Mutating a minibinder against an acyl-CoA thioesterase

The target is an acyl-CoA thioesterase from Pseudomonadota.

Target sequence: MSVENGADIRREDFGYRLQIPTRWEDCDAYGHVNNVVYYSWFDTAVTRMLYERGVISLHESPAIGLCVESHCTYYKPVEFPQEIEARVRVGRAGSKSLRYEIALFLEGEDSPAASGYFVHVFVDRHTRRSTPLSGAARGAIADLVVAG

Starting binder: GLDPDIEYYESEDLLFARISLSRDEMQDLLREFLGEDFDIFDDDVDYEELAEGLYRIVEYFFRNYLGLPPDGPLAVHLRPFEDFYVIIITEFKR

Predicted starting complex, target first:
């Protein structure tokens, strides 16, 4: 947390975007979106990205991405009925793992409301062993990988 | 001994599950699948082993509490809290 309000985080630095409406049921009694929902937004954005890019499929997906580490930094409260622009990039692509970096922006705001990351490790559902991503899968997300 | 708190919702298109496990329950399950030397509390946990054990835990809960093996694509998210872990699972049905 070297930047307390996320001012250095810009939406244009993230290659994938997804618009997510907040829902009434996502909020506590005080109108603030519950912690669970932020991680759900991360998971939704990453999972839809993987699906849209063909890394996973609805019919058969022998490799399962399991999130083994996650983190979320909150800068601004999110309240219903705001809308979230979720932004995803790949901060590190290992042979069997991907580290996604995610930022959540409120409509019309240049600084994020939250940012974070999580790490998928891929496991083959049949062997139950960790497994490398295929060359096709790696190619499908290559444009989202940021230079180290 | 194992008494997980399981909430789930199922529709035509997906199954969503939330499984809460105490830190001891999580450790015991991981050791059952990965061996007694595994320790989720180590600073240098092997993420490949953790993922393999987590998948075994997901299969276990599908079989024993949900009545169906996982069949479609899965999204699985492990979330640690101060005194427990939550495993969030979405299965996309087709």
């Amino acid at each position: 947390m070297s930047v307390e309000n996320g001012a250095d985080i810009r939406r244009e630095d993230f290659g994938y975007r997804l618009q997510i409406p907040t829902r009434w049921e996502d909020c506590d009694a005080y109108g603030h979106v519950n912690n669970v929902v932020y991680y759900s937004w991360f998971d939704t954005a990453v999972t839809r990205m993987l699906y849209e890019r063909g890394v996973i499929s609805l019919h058969e997906s022998p490799a399962i991405g399991l999130c083994v580490e996650s983190h979320c930094t909150y800068y601004k409260p999110v309240e219903f009925p705001q809308e979230i622009e979720a932004r995803v990039r790949v901060g590190r692509a290992g042979s069997k793992s991907l580290r996604y970096e995610i930022a959540l922006f409120l409509e019309g705001e240049d600084s994020p409301a939250a940012s974070g990351y999580f790490v998928h490790v891929f496991v083959d559902r049949h062997t139950r062993r960790s497994t490398p991503l295929s060359g096709a899968a790696r190619g499908a997300i290559a444009d989202l990988v940021v230079a180290g | 001994g194992l008494d997980p708190d399981i909430e789930y919702y199922e529709s035509e298109d997906l199954l969503f599950a939330r499984i809460s496990l105490s830190r001891d329950e999580m450790q015991d399950l991981l050791r059952e699948f990965l061996g007694e030397d595994f320790d989720i509390f180590d600073d240098d946990v092997d993420y490949e082993e953790l993922a393999e054990g987590l998948y075994r835990i997901v299969e276990y809960f599908f079989r024993n509490y949900l009545g169906l093996p996982p069949d479609g694509p899965l999204a699985v998210h492990l979330r640690p809290f101060e005194d427990f872990y939550v495993i969030i699972i979405t299965e996309f049905k087709r």

All structures and binding outcomes here are computed predictions, not measurements.

What happens when the starting binder, the first parent, takes E48->D + L54->F + P70->F? E48 forms a salt bridge with target K96 and a hydrogen bond with target S130, L54 rests on target L66, and P70 grazes target R125. Computed binding drops sharply, so the parent stays. The variant has no reliable bound structure. Aspartate may be too short or either ring too bulky, but this step cannot separate them.

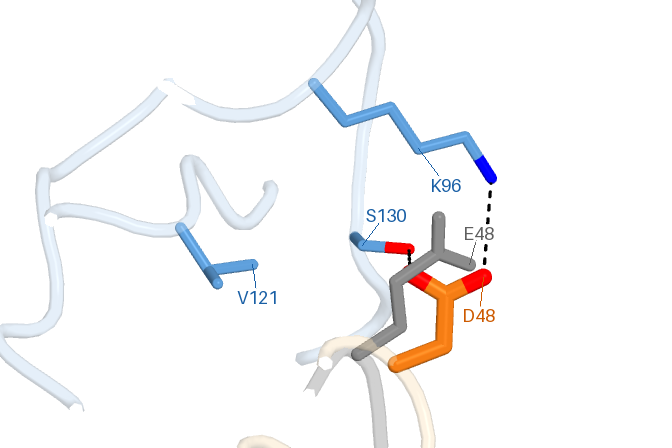
E48->D beside target K96, V121 and S130, with the old side chain gray, the new one orange and target residues blue. These views use one predicted model apiece and draw its polar contacts as dashes; the text counts only contacts that most of the models share.

How does R18->Q + R94->M fare? R18 only brushes target V36, as R94 does target L58 and H59. Predicted binding is about the same, and the parent is kept. Q18 makes no lasting contact, while M94 settles against target L58 and H59. Neither arginine seems essential in this parent.

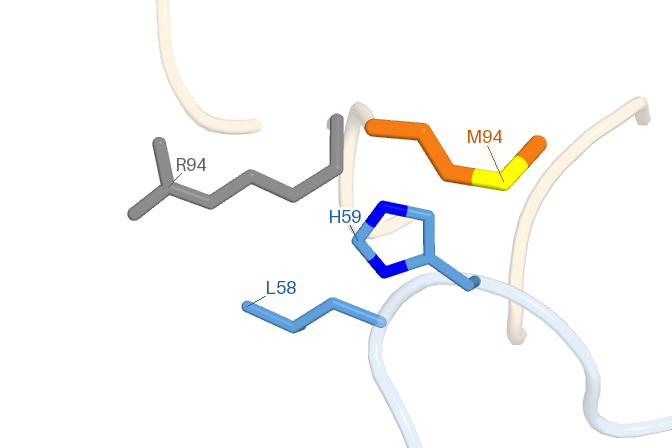
R94->M next to target L58 and H59.

What does L54->F + E59->D + H77->K do? L54 touches target L66, E59 pairs with target R128, and H77 lies against target C67 while hydrogen-bonding to target S70. The step is predicted to weaken binding greatly and is dropped. No dependable complex emerges. L54->F is shared with the first step, making it a suspect, though it is never tested alone.

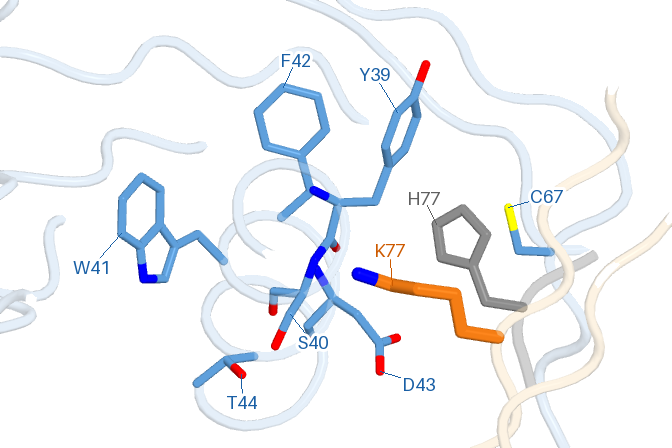
H77->K overlaid on the parent's pose, near target Y39, D43 and C67.

And R18->F + R94->V, which makes both arginines hydrophobic? Their only contacts are light ones with target V36, L58 and H59. This pair ranks far worse and is discarded. The binder cannot be placed with confidence, a result that such faint contacts do not explain.

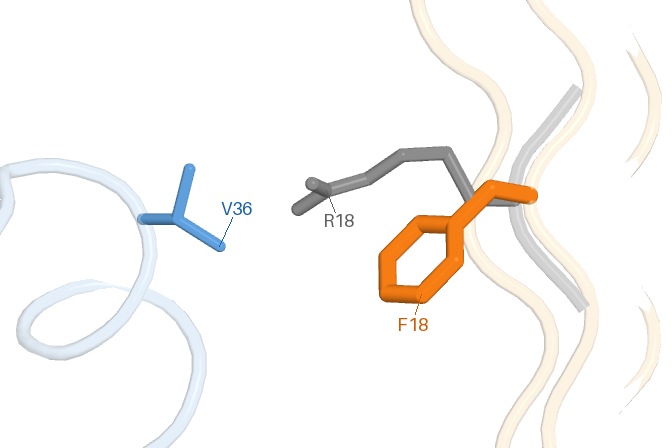
R18->F overlaid on the parent's pose, beside target V36.

Which way does R18->I + L54->Q + D71->S move the prediction? R18 skims target V36, L54 meets target L66, and the backbone of D71 hydrogen-bonds to target R125. Computed binding goes far down, and the parent remains. There is no trustworthy structure to inspect, but polar glutamine is plausibly a poor partner for the target's leucine.

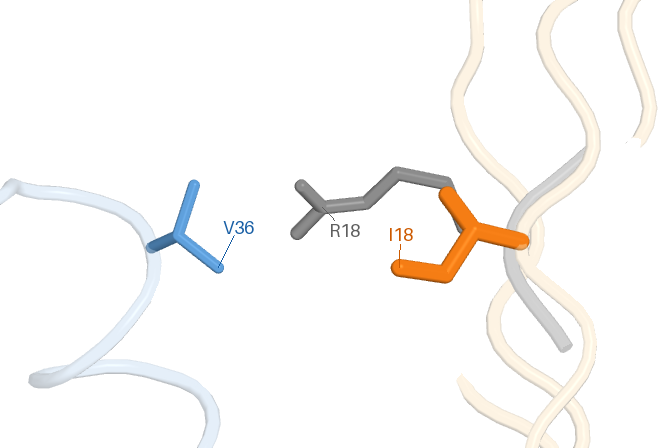
R18->I near target V36, superimposed on the parent's pose.

What follows from Y47->L + P73->T? Y47, on the binder's second helix, contacts target V68 and E69 and hydrogen-bonds to the latter. P73, on its third strand, sits against target S57, L58 and S61. The pair is predicted to strengthen binding and becomes the parent.

L47 keeps the contact with target V68, while T73 touches target L58 and hydrogen-bonds to the backbone of target S57. The backbone bond to target R125 shifts from binder D71 to P70, and E48 stops packing against target K96 but retains their salt bridge. Threonine's ability to donate a hydrogen bond, which proline lacks, may explain the gain, although either mutation could be responsible.

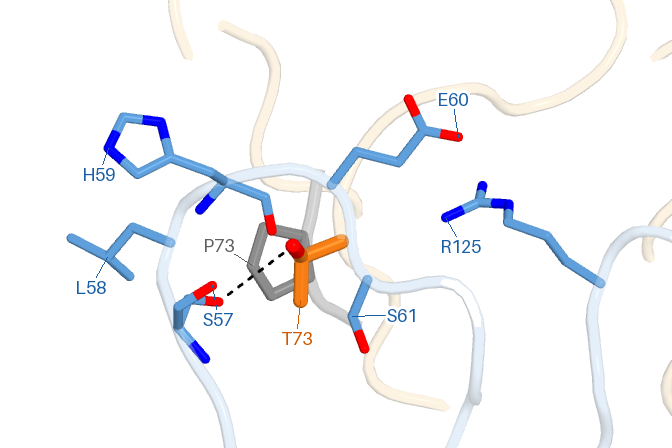
P73->T beside target S57, L58, S61 and R125.

How does the new parent respond to A51->I + E52->W + V76->F? A51 faces target V121, and E52 lies along target R129 and hydrogen-bonds to target S130. V76 touches target L66 and pairs backbones with target C67. The step is computed to be strongly unfavorable and is rejected. No clear binding mode remains, perhaps because the larger side chains crowd a close fit.

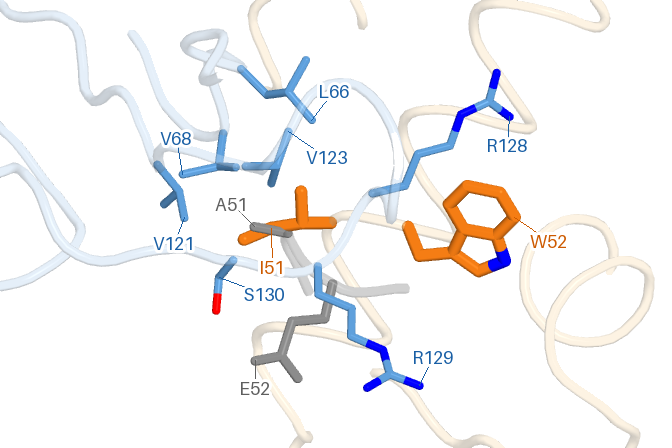
A51->I and E52->W with target V121, V123, R129 and S130.

What about L54->P + E59->K + L74->I? L54 and L74 contact target L66 and I64 respectively, and E59 forms a salt bridge with target R128. The variant ranks far below the parent, which stays. Its placement is uncertain, but proline probably disrupts the helix, and lysine would put a positive charge near the target's arginine.

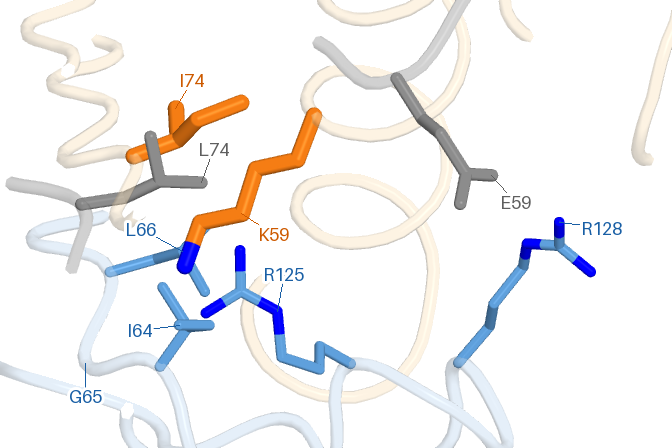
E59->K and L74->I overlaid on the parent's pose, with target I64, L66 and R128.

Does L47->F + E48->Q + D71->E change the prediction? L47 rests on target V68, E48 pairs with target K96 and touches target S130, and D71 now only grazes target R125. Computed binding falls steeply, so none is kept. Yet F47 extends to target E69 and V119, and the E71 backbone bonds to target R125. Q48 still touches target S130 but loses the salt bridge, a loss that may outweigh the added contacts.

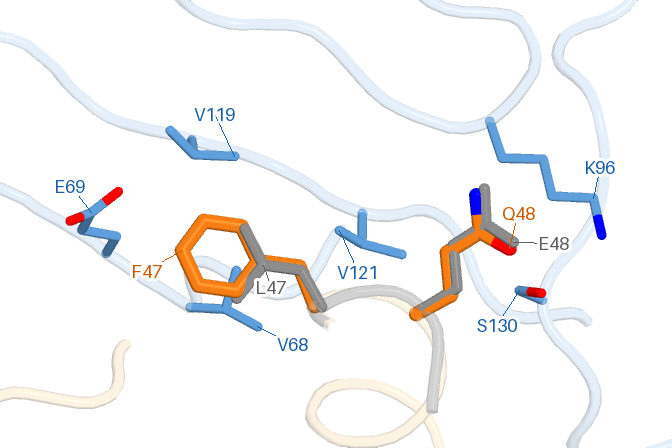
L47->F and E48->Q among target V68, E69, K96, V119 and S130.

What comes of G72->Y + V76->W + H77->W? The G72 backbone bonds to target R125, V76 lies along target L66 and C67, and H77 contacts target C67 and F118. These mutations are predicted to weaken binding severely and are left behind. The model finds no convincing complex, possibly because large rings keep the binder and target strands from pairing.

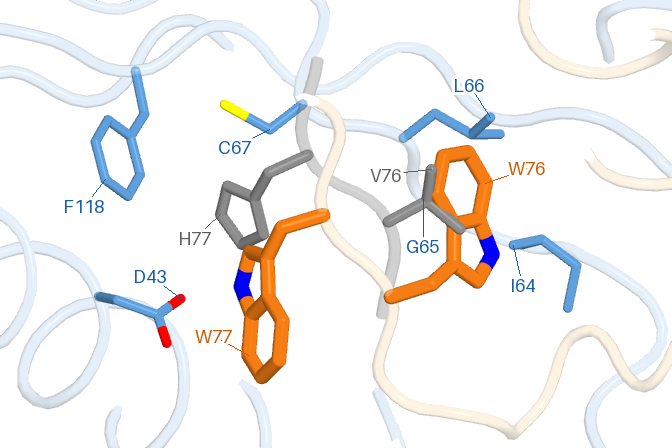
H77->W and V76->W on the parent's pose, near target D43, L66, C67 and F118.

Where does L47->M + E52->A rank? L47 touches target V68, while E52 contacts target R129 and bonds to both the side chain and backbone of target S130. It ranks much worse, leaving the parent in place. The bound arrangement is unresolved. Alanine cannot make glutamate's side-chain hydrogen bonds, a likely cost, though methionine may contribute too.

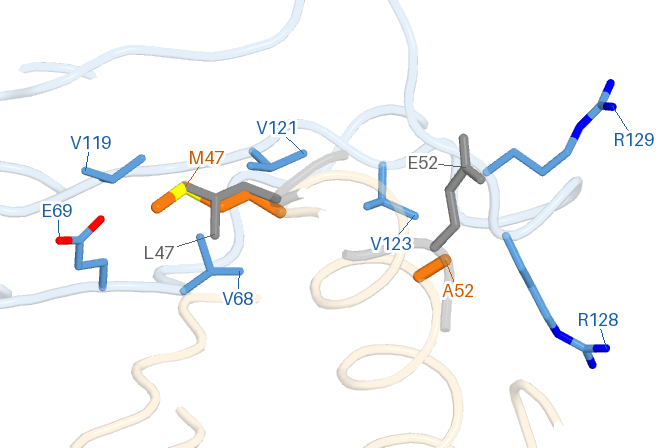
L47->M and E52->A with target V68, E69, R128 and R129.

What is the effect of E48->S + L54->D + V76->I? E48 holds the salt bridge to target K96, and both L54 and V76 lean on target L66. The effect is computed to be highly unfavorable, and the step is dropped. No reliable structure results. Removing a charge pair and putting an acid on a hydrophobic patch could both hurt.

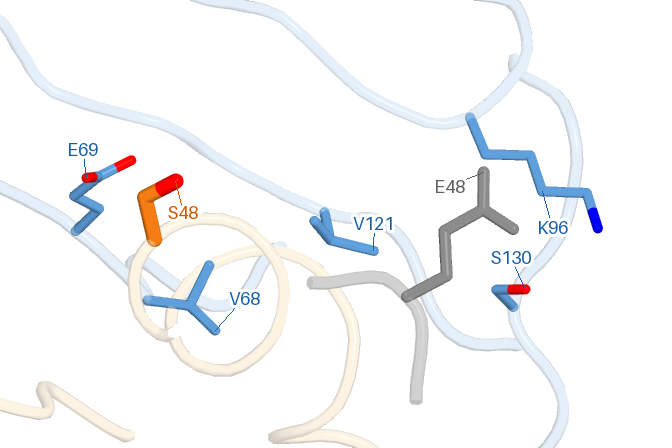
E48->S superimposed on the parent's pose, near target K96 and S130.

How about L47->K + E52->W + R94->S? L47 meets target V68, E52 engages target R129 and S130, and R94 lightly touches target L58 and H59. Predicted binding is far weaker, so the parent carries on. The variant finds no definite position. Lysine may suit the target's valine poorly, and tryptophan cannot accept hydrogen bonds as glutamate does.

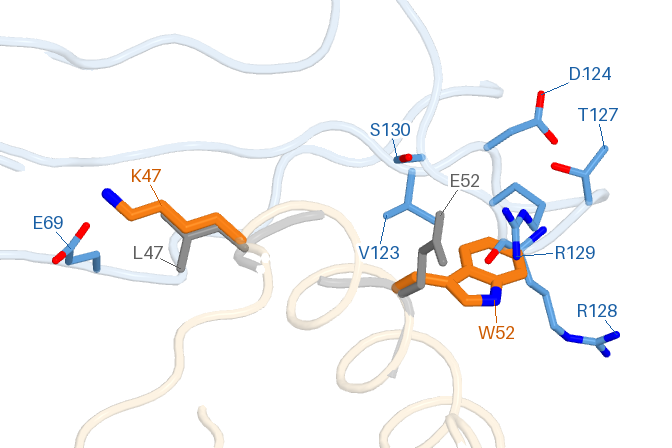
E52->W and L47->K overlaid on the parent's pose, with target E69, R129 and S130.

What does A51->L + G72->W + T73->Y bring? A51 sits against target V121, G72 bonds through its backbone to target R125, and T73 engages target S57 and L58. Computed binding goes down heavily, and the variant is set aside. With no credible complex to examine, crowding at these formerly small residues is a reasonable guess.

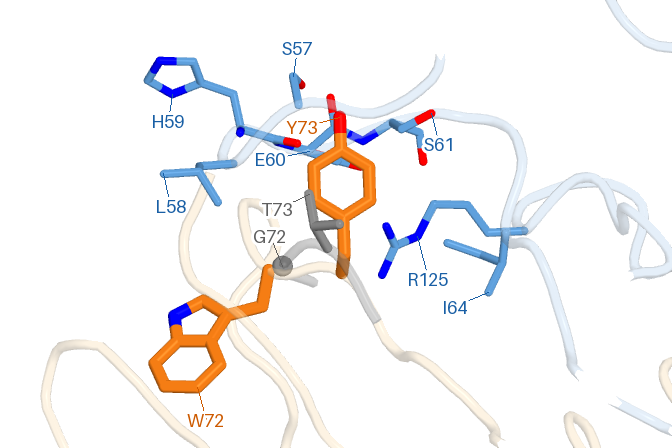
T73->Y and G72->W on the parent's pose, beside target S57, L58, S61 and R125.

How does A75->S + H77->I + I88->D compare with the parent? A75 and I88 have no consistent target contact, while H77 lies against target C67 and F118. The step is computed to be favorable, and this variant becomes the parent. S75 hydrogen-bonds to target D43, I77 packs against target D43, C67 and F118, and D88 makes no lasting contact. The new bond and a compact hydrophobic side chain suited to a strand may both help, but no mutation is isolated.

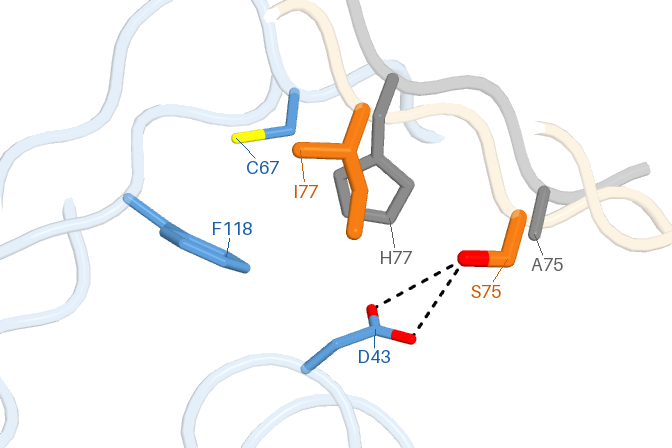
H77->I and A75->S with target D43, C67 and F118.

What happens with L78->S + R94->Q? L78 pairs backbones with target C67, and R94 now hydrogen-bonds to the backbone of target H59. The pair is predicted to weaken binding markedly and is not retained. No firm placement is found. Serine could make the same backbone bond, so the cost may lie in a less stable strand or in losing the arginine's bond.

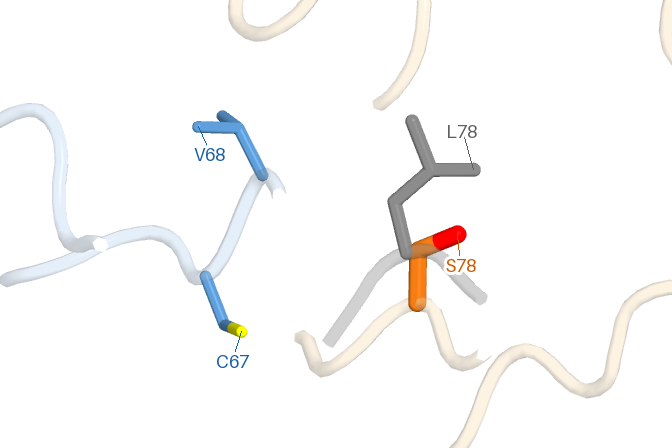
L78->S beside target C67 and V68.

And S11->D + D13->T + T73->N? Binder loop residues S11 and D13 have no regular target partner, whereas T73 bonds to the backbone of target S57 and L58 and touches target S61. The variant ranks far worse, and the parent stands. Its binding mode is unclear. Asparagine may not reproduce threonine's geometry, or the loop mutations may disturb the fold.

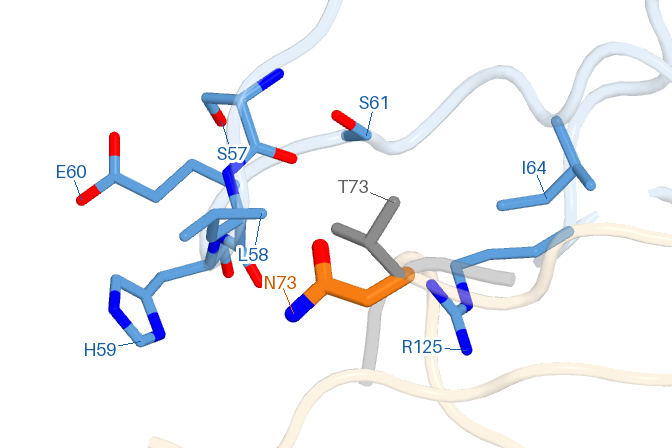
T73->N overlaid on the parent's pose, near target S57, L58 and S61.

The best design overall carries Y47->L + P73->T + A75->S + H77->I + I88->D. It ranks better than the start, and its interface is predicted with confidence.

Final binder: GLDPDIEYYESEDLLFARISLSRDEMQDLLREFLGEDFDIFDDDVDLEELAEGLYRIVEYFFRNYLGLPPDGTLSVILRPFEDFYVIDITEFKR

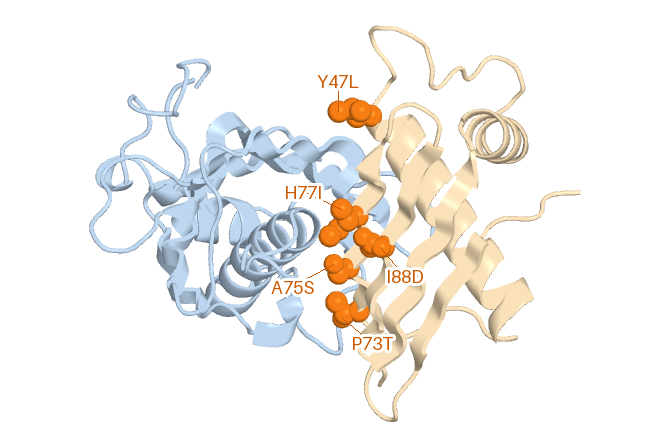
The final complex, with the target pale blue, the binder pale orange and side chains that differ from the start as orange spheres.

The predictions favor a binder that lays a helix and a strand along the target's hydrophobic strand residues. On the helix, aliphatic L47, L50 and L54 cover target V68 and L66, small A51 fits against target V121, and aromatic Y55 meets target V123, R125 and R128. Acidic side chains border this patch, with binder E48, E52 and E59 pairing with target K96, R129 and R128 respectively, and E52 also bonding to target S130.

On the strand, binder V76 and L78 pair backbones with target C67, while hydrophobic L74 and I77 meet target I64 and F118. The favored design has small hydroxyl side chains at binder positions 73 and 75, directed at the backbone of target S57 and L58 and at target D43. The preceding binder loop offers backbone bonds to target R125.

Because every step combines mutations, the warnings for individual positions are inferences. The predictions argue against bulky replacements at binder positions 51, 72, 73 and 76, against polar residues, proline or phenylalanine at 54, and against shortening, neutralizing or reversing the helix's interface glutamates.